# Fitting a helical minibinder to a TIGR04076 family protein

The target is a TIGR04076 family protein, or possibly one domain of it. Its binding site is a largely hydrophobic helical surface, bordered by loops and charged side chains.

Target sequence: MEKLIAKVVEIRGKCPVFKLGDKIVIEGPKVILEETDAICTHAFASLLPYIVALRKGLKPYELGLGRGEKAYIQCLDPGPPYTEGGTVIFEITVIRDEAEKSLEGSQGSNQRSRYRSGSS

The binder has 74 residues and starts as: GIRQLARTAVEPDFRIIRAIGGDAEIAQEFFQESMELLRNLVENISGDQADEMAEFAALFEEEFPRQFEEFLNQ

Backbone model:
């Protein structure tokens, strides 16, 4: 089961909800509240389309959100002077099981050779 | 408002789906996964956050099919 972690790496202005280093943890269909530091509607709305896409295996560069394995998404709050809140930047990491990782790697099974008709 | 926030959360779904050449089945998967996360979250949080999130979830559920119809007409 894939785990997605959105971690606050930057805050512009004052955010009443998030602090630097706070995280939102998602496993499968659930936000794991025991591992999640804070939630707000604007932040979750900002992340939602990319959570789904990244879990399906889309790369951050395919989404325009980064150049490596990590994606970067800002929340929709534009911050001062337009709001009393702040703009939060999340760094998103997708963590996969080792079995899933092996399937994505070059280690194929012996599927290169197919059975020949002579054996049946 | 929350309605505009829901529209803003749905719009990137269709941009992404279009960019990867996705079809109606992929769009339904995005919708289903999004709704599952939202329902689970609303069920497990409380107070004013829960009320606001529930309103967002309801408006997302309304808005996604509307934008999906536009997507199909392209």
């Amino acid at each position: 089961m894939e785990k997605l972690i959105a971690k606050v790496v930057e805050i512009r202005g004052k955010c009443p909800v998030f602090k630097l280093g706070d995280k939102i943890v998602i496993e499968g269909p659930k936000v794991i509240l025991e591992e999640t530091d804070a939630i707000c509607t604007h932040a979750f709305a900002s992340l939602l389309p990319y959570i789904v896409a990244l879990r399906k295996g889309l790369k951050p560069y395919e989404l325009g959100l980064g150049r490596g394995e990590k994606a970067y998404i800002q929340c929709l709050d534009p911050g001062p002077p337009y709001t009393e809140g702040g703009t939060v930047i999340f760094e998103i990491t997708v963590i996969r099981d080792e079995a899933e990782k092996s399937l994505e790697g070059s280690q194929g099974s012996n599927q290169r050779s197919r059975y020949r008709s002579g054996s049946s | 408002g929350i309605r505009q926030l829901a529209r803003t959360a749905v719009e990137p779904d269709f941009r992404i789906i279009r960019a990867i050449g996705g079809d109606a089945e992929i769009a339904q998967e995005f919708f289903q996964e999004s709704m599952e996360l939202l329902r689970n979250l609303v069920e497990n949080i409380s107070g004013d956050q829960a009320d606001e999130m529930a309103e967002f979830a309801a408006l997302f559920e309304e808005e996604f099919p509307r934008q999906f119809e536009e997507f199909l007409n392209q």

Three binder helices meet the site. Helix 1 runs along target A45, P49 and Y50, helix 2 stretches from target K56 across L48 and F44 to the P29 loop, and helix 3 sits by target T41.

Every structure here is computed rather than measured, as is every gain, loss or tie. Each mutant is built on the working design, the best so far, and replaces it only if predicted to bind better.

## Helices 1 and 2 along the hydrophobic surface

Scoring A19Q suggests better predicted binding to the target. On binder helix 1, A19 makes no lasting contact, whereas the longer glutamine hydrogen bonds to the backbone of target E62. Binder N40 also gains a bond to the backbone of target V31. Reaching an unused backbone partner plausibly explains the gain, and A19Q enters the working design.

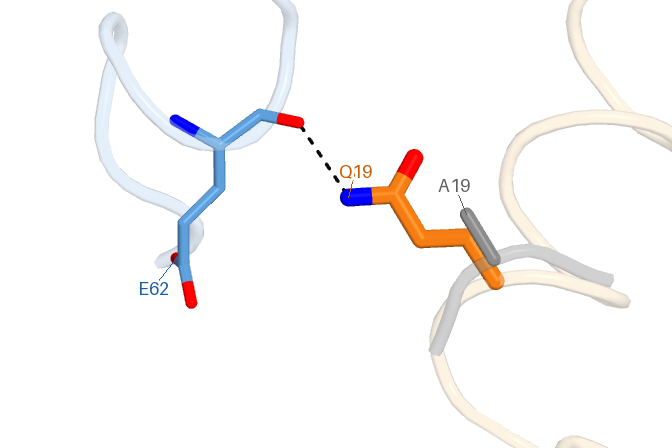
A19Q beside target E62, with the old side chain gray, the new one orange and the target blue. Each close-up shows one of several predicted models, with close polar atoms joined by dashes; the description keeps to bonds found in a majority of the models.

Here is the computed call for L37I: binding is flat. On helix 2, leucine rests against target P29 and K30, while isoleucine meets P29, F44 and L48. The added hydrophobic contact may be offset by polar losses, including the salt bridge from binder E33 to target R55. Leucine stays.

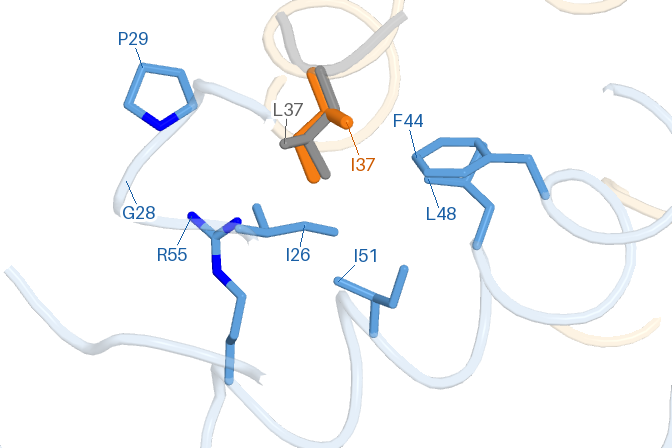
L37I among target P29, F44, L48 and R55.

Predicted binding after I16L is reduced, tentatively. Isoleucine on helix 1 fits against target Y50, A53 and L63. Leucine keeps Y50 and picks up P49, but leaves A53 and L63. These side chains are equal in size, so the position of the branch probably matters. The working design keeps I16.

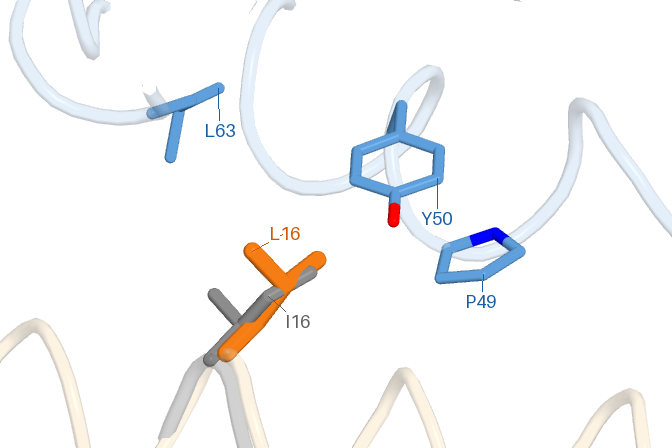
I16L with target P49, Y50 and L63.

## The V31 loop and the tip of helix 1

Scoring N44Q suggests no change in modelled binding. At the end of helix 2, asparagine only grazes target L33. Glutamine settles against it and hydrogen bonds to the backbone of target V31, while binder N40 switches from that backbone to target P29. This reshuffle brings no evident advantage and is not adopted.

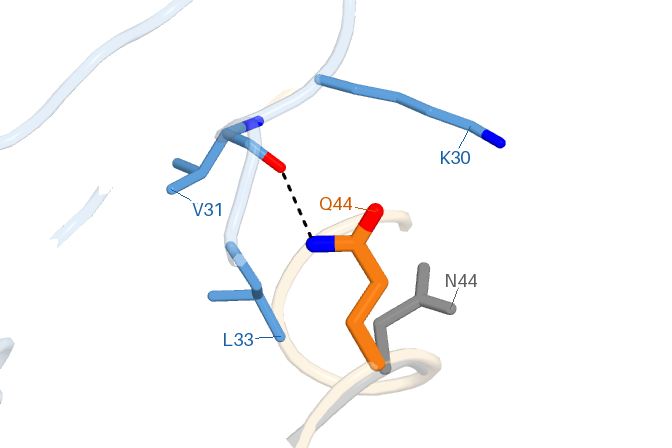
N44Q beside target K30, V31 and L33.

For S34A together with N44Q, the computed call is flat. Alanine on helix 2 touches target L48 just as serine does, and glutamine repeats the reshuffle at target V31. The serine hydroxyl therefore seems dispensable, but the working design stays as it is.

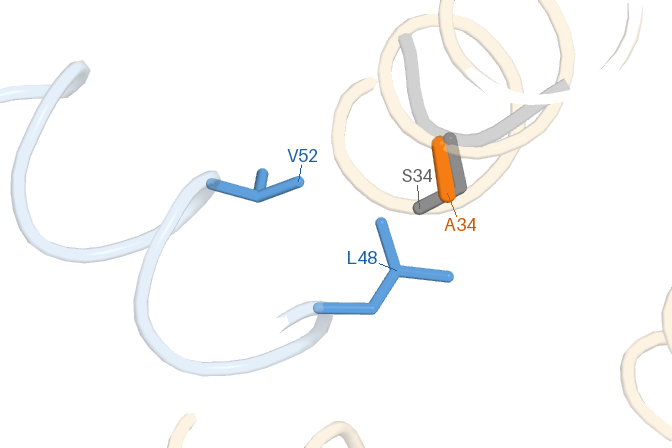
S34A near target L48 and V52.

Predicted binding after I2L is tentatively unchanged. At the tip of helix 1, isoleucine brushes target H42, and leucine brushes T41 instead. Trading one marginal contact for another probably buries little extra surface, and I2 remains.

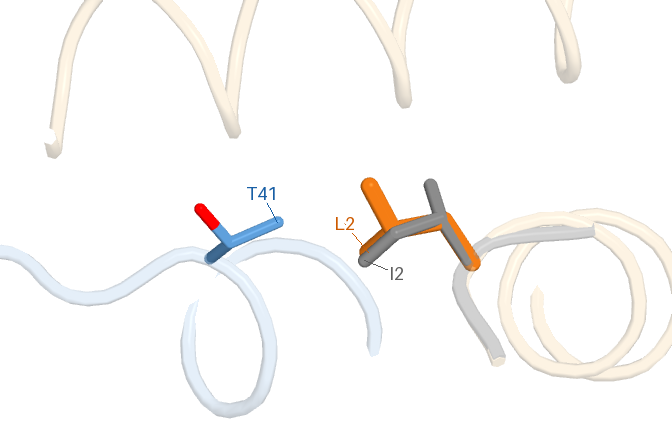
I2L near target T41.

## Helix 3 against target T41

Scoring M53H suggests poorer predicted binding. Methionine lies against target T41, and histidine touches both T41 and C40. Neighboring contacts shift too, with binder I45 replacing binder L41 against target I39. A rigid, polar ring may suit this spot less well than a flexible hydrophobic chain, even though it reaches another residue. M53 is retained.

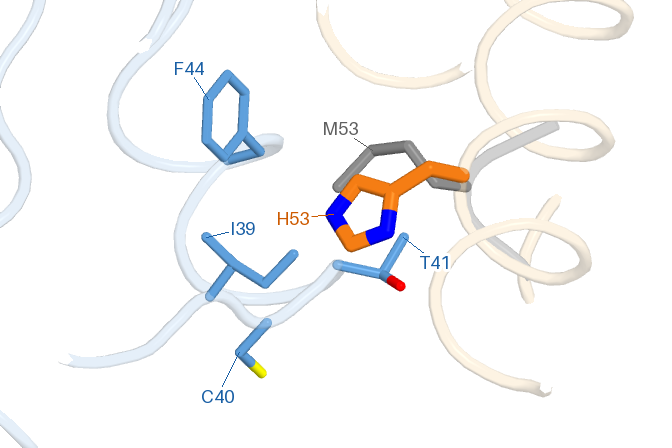
M53H among target I39, C40, T41 and F44.

Here is the computed call for F56E: binding is sharply down. Phenylalanine covers target T41 and A45. The mutant cannot be placed reliably on the target, so its contacts are unknown. A likely cause is the replacement of a large nonpolar ring with a charge that is costly to bury, which could also disturb the binder's fold. F56 stays.

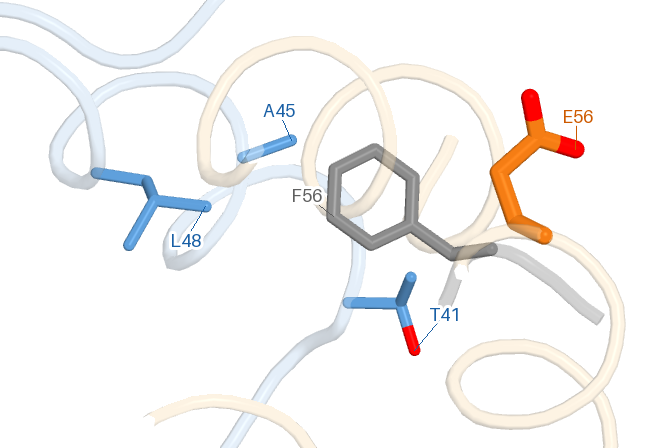
F56E overlaid on the earlier design's pose, with target T41, A45 and L48.

## Around target P49 and P29

Predicted binding after P12A is improved, tentatively. Both residues contact target P49, while binder T8 and A9 lose their respective contacts with target L76 and A45. The contacts do not explain the gain. Alanine may steady helix 1, since proline lacks the backbone NH needed for helical hydrogen bonding. P12A joins A19Q in the working design.

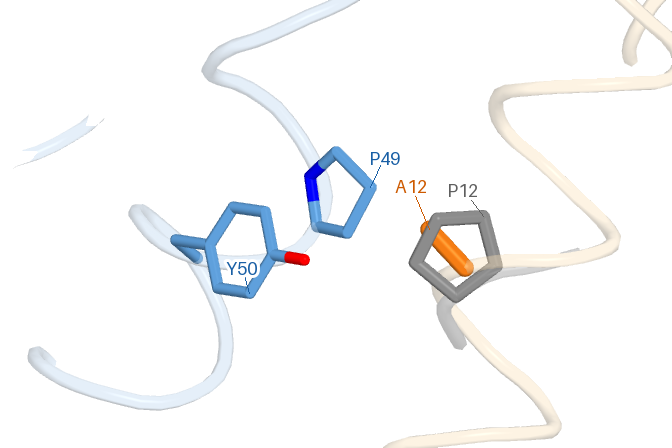
P12A beside target P49 and Y50.

Scoring I16T suggests unchanged binding in the model. Threonine keeps target L63 but gives up P49, Y50 and A53. Unlike leucine, it shares isoleucine's branch next to the backbone, so that shape and the L63 contact may matter more than bulk. The comparison is imperfect because leucine was tried before P12A. Isoleucine remains.

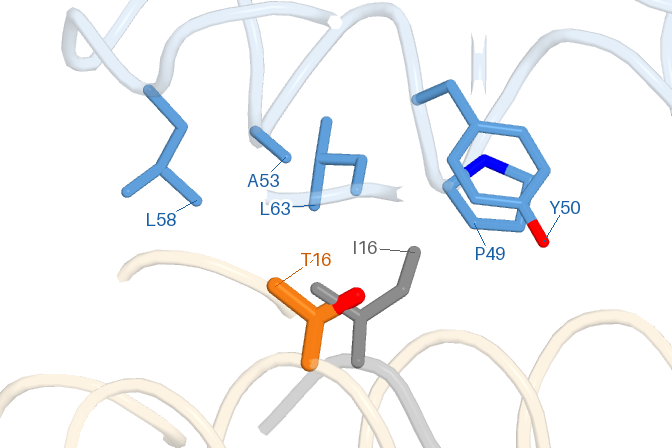
I16T with target P49, Y50, A53 and L63.

The computed call for D13I with L37M is flat. Binder position 13 contacts target P49 as either aspartate or isoleucine. Methionine at 37 keeps target P29 and exchanges K30 for F44 and I51, while binder N40 loses its bond to target V31. These changes may cancel, and neither mutation is kept.

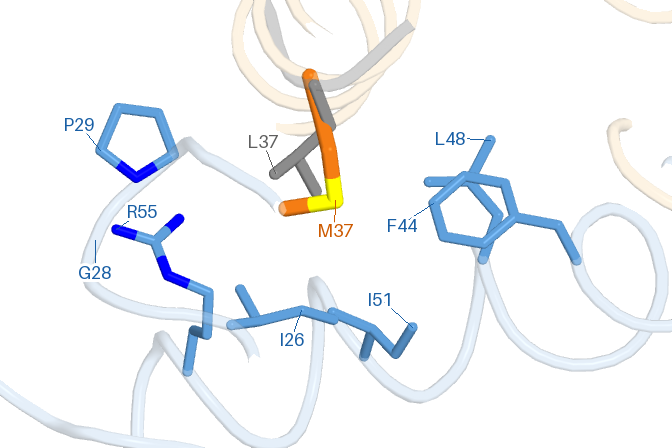
L37M among target P29, F44 and I51.

Predicted binding after E36T is tentatively the same. Glutamate on helix 2 skims target P29, and threonine sits more firmly against it. That small addition is apparently too little to matter, so E36 stays.

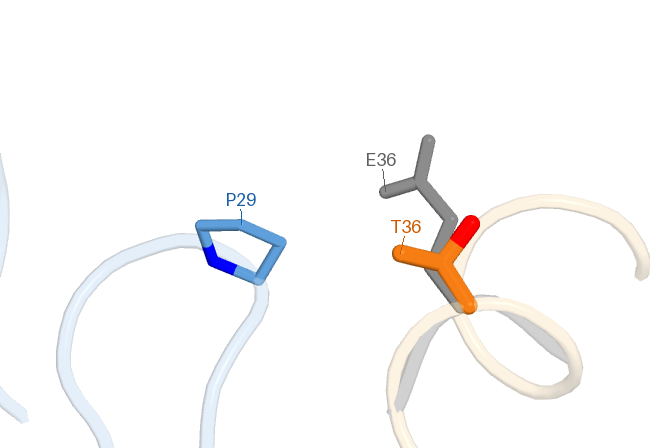
E36T next to target P29.

## The target's tail and the T41–H42 edge

Scoring G21A suggests no shift in predicted binding. Glycine, in the loop after helix 1, has only glancing contact with target R116 and S117, and alanine has none that persists. This position seems to contribute little, and glycine remains.

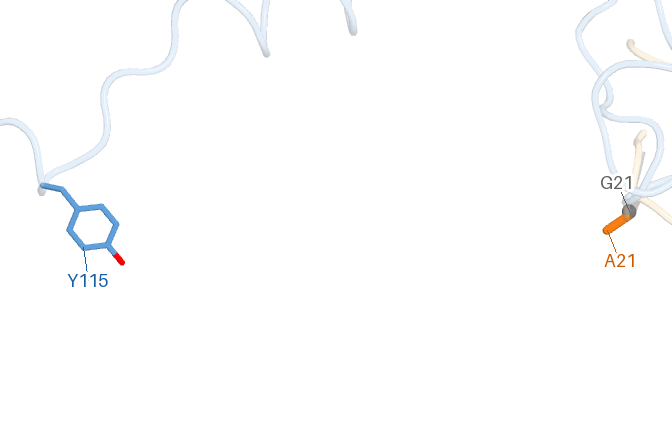
G21A near target Y115.

Here is the modelled call for L5I: binding is flat. Leucine on helix 1 spans target T41, H42 and A45, whereas isoleucine reaches only H42. The wider coverage appears dispensable, although the working design keeps L5.

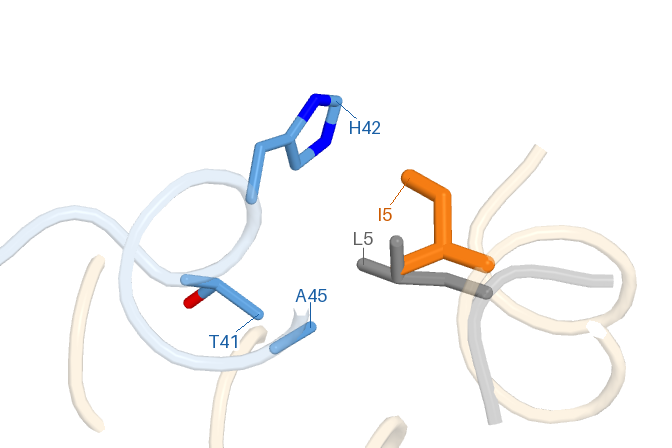
L5I with target T41, H42 and A45.

Expected binding after E25R is unchanged, tentatively. Glutamate on helix 2 forms a salt bridge with target R114, which reversing the charge removes without supplying another contact. The bridge may be worth little because water competes for exposed charges. E25 stays.

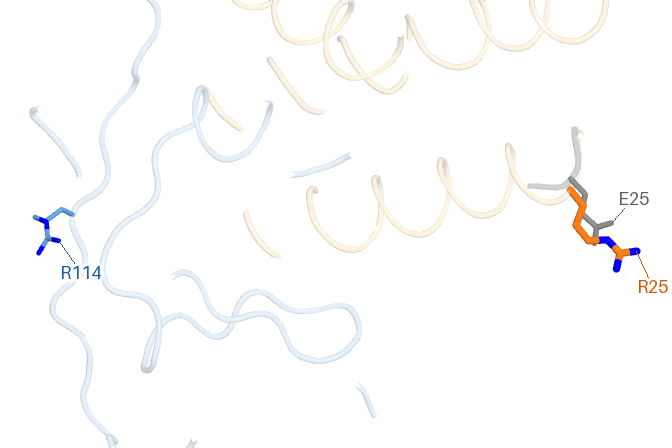
E25R near target R114.

Scoring I2E with E52K suggests unchanged predicted binding. Binder position 2 loses its faint touch on target T41. On helix 3, lysine still leans on T41 but lacks the hydrogen bond made by E52. That bond seems nonessential in this pairing, and neither mutation is carried forward.

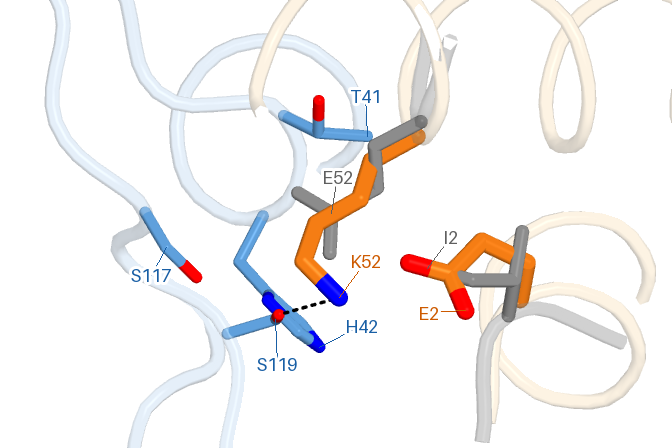
E52K and I2E with target T41, H42, S117 and S119.

## From target T41 to the V31 loop

For M53L, the computed call is flat. Methionine here contacts target T41 and F44, and leucine keeps only T41. Set beside the histidine result, this suggests that nonpolar character matters more than exact shape at this helix 3 position. Methionine remains.

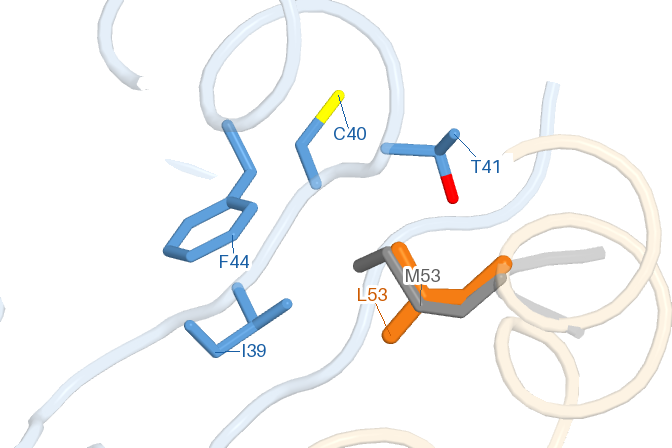
M53L among target I39, C40, T41 and F44.

Predicted binding after T8P with N44Q is improved, tentatively. Neither threonine nor proline at position 8 of helix 1 holds a steady target contact. Glutamine again strengthens the contact with target L33 and bonds to the V31 backbone, as binder N40 moves to target P29. Binder I2 now settles onto target T41 and H42, while binder L5 leaves T41 and binder L41 leaves target I39.

Proline might reposition the start of helix 1. However, T8P is never tried alone, and N44Q alone is neutral on an earlier design, so the credit belongs to the pair. Both are kept.

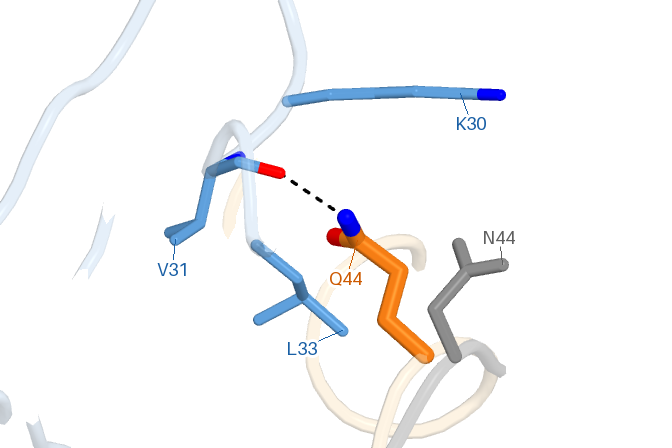
N44Q with target K30, V31 and L33.

## The whole interface

The best design carries T8P, P12A, A19Q and N44Q, and is predicted to bind far better than the start, with a confidently modelled interface.

Final sequence: GIRQLARPAVEADFRIIRQIGGDAEIAQEFFQESMELLRNLVEQISGDQADEMAEFAALFEEEFPRQFEEFLNQ

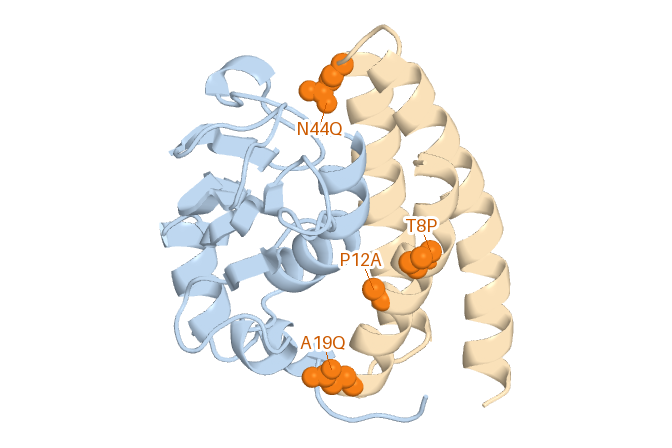
The final complex, with the target pale blue, the binder pale orange and the side chains changed by T8P, P12A, A19Q and N44Q as orange spheres.

The predictions favor a hydrophobic center. On helix 3, that means a large nonpolar residue such as F56 over target A45, and methionine or leucine at 53 against target T41. On helix 1, it means isoleucine or threonine at 16 reaching target L63, and alanine rather than proline at 12. Binder F30, L38 and L41 cover the target surface from F44 to A53, though no mutant tests them.

At the edges, the predictions favor polar side chains long enough to reach the target's backbone: binder Q19 to target E62, and binder Q44 to target V31 when accompanied by P8. The substitutions tried at binder positions 2, 5, 13, 21, 25, 34, 36, 37 and 52 make little computed difference. The choices to avoid are leucine at 16, histidine at 53 and, above all, glutamate in place of the aromatic ring at 56.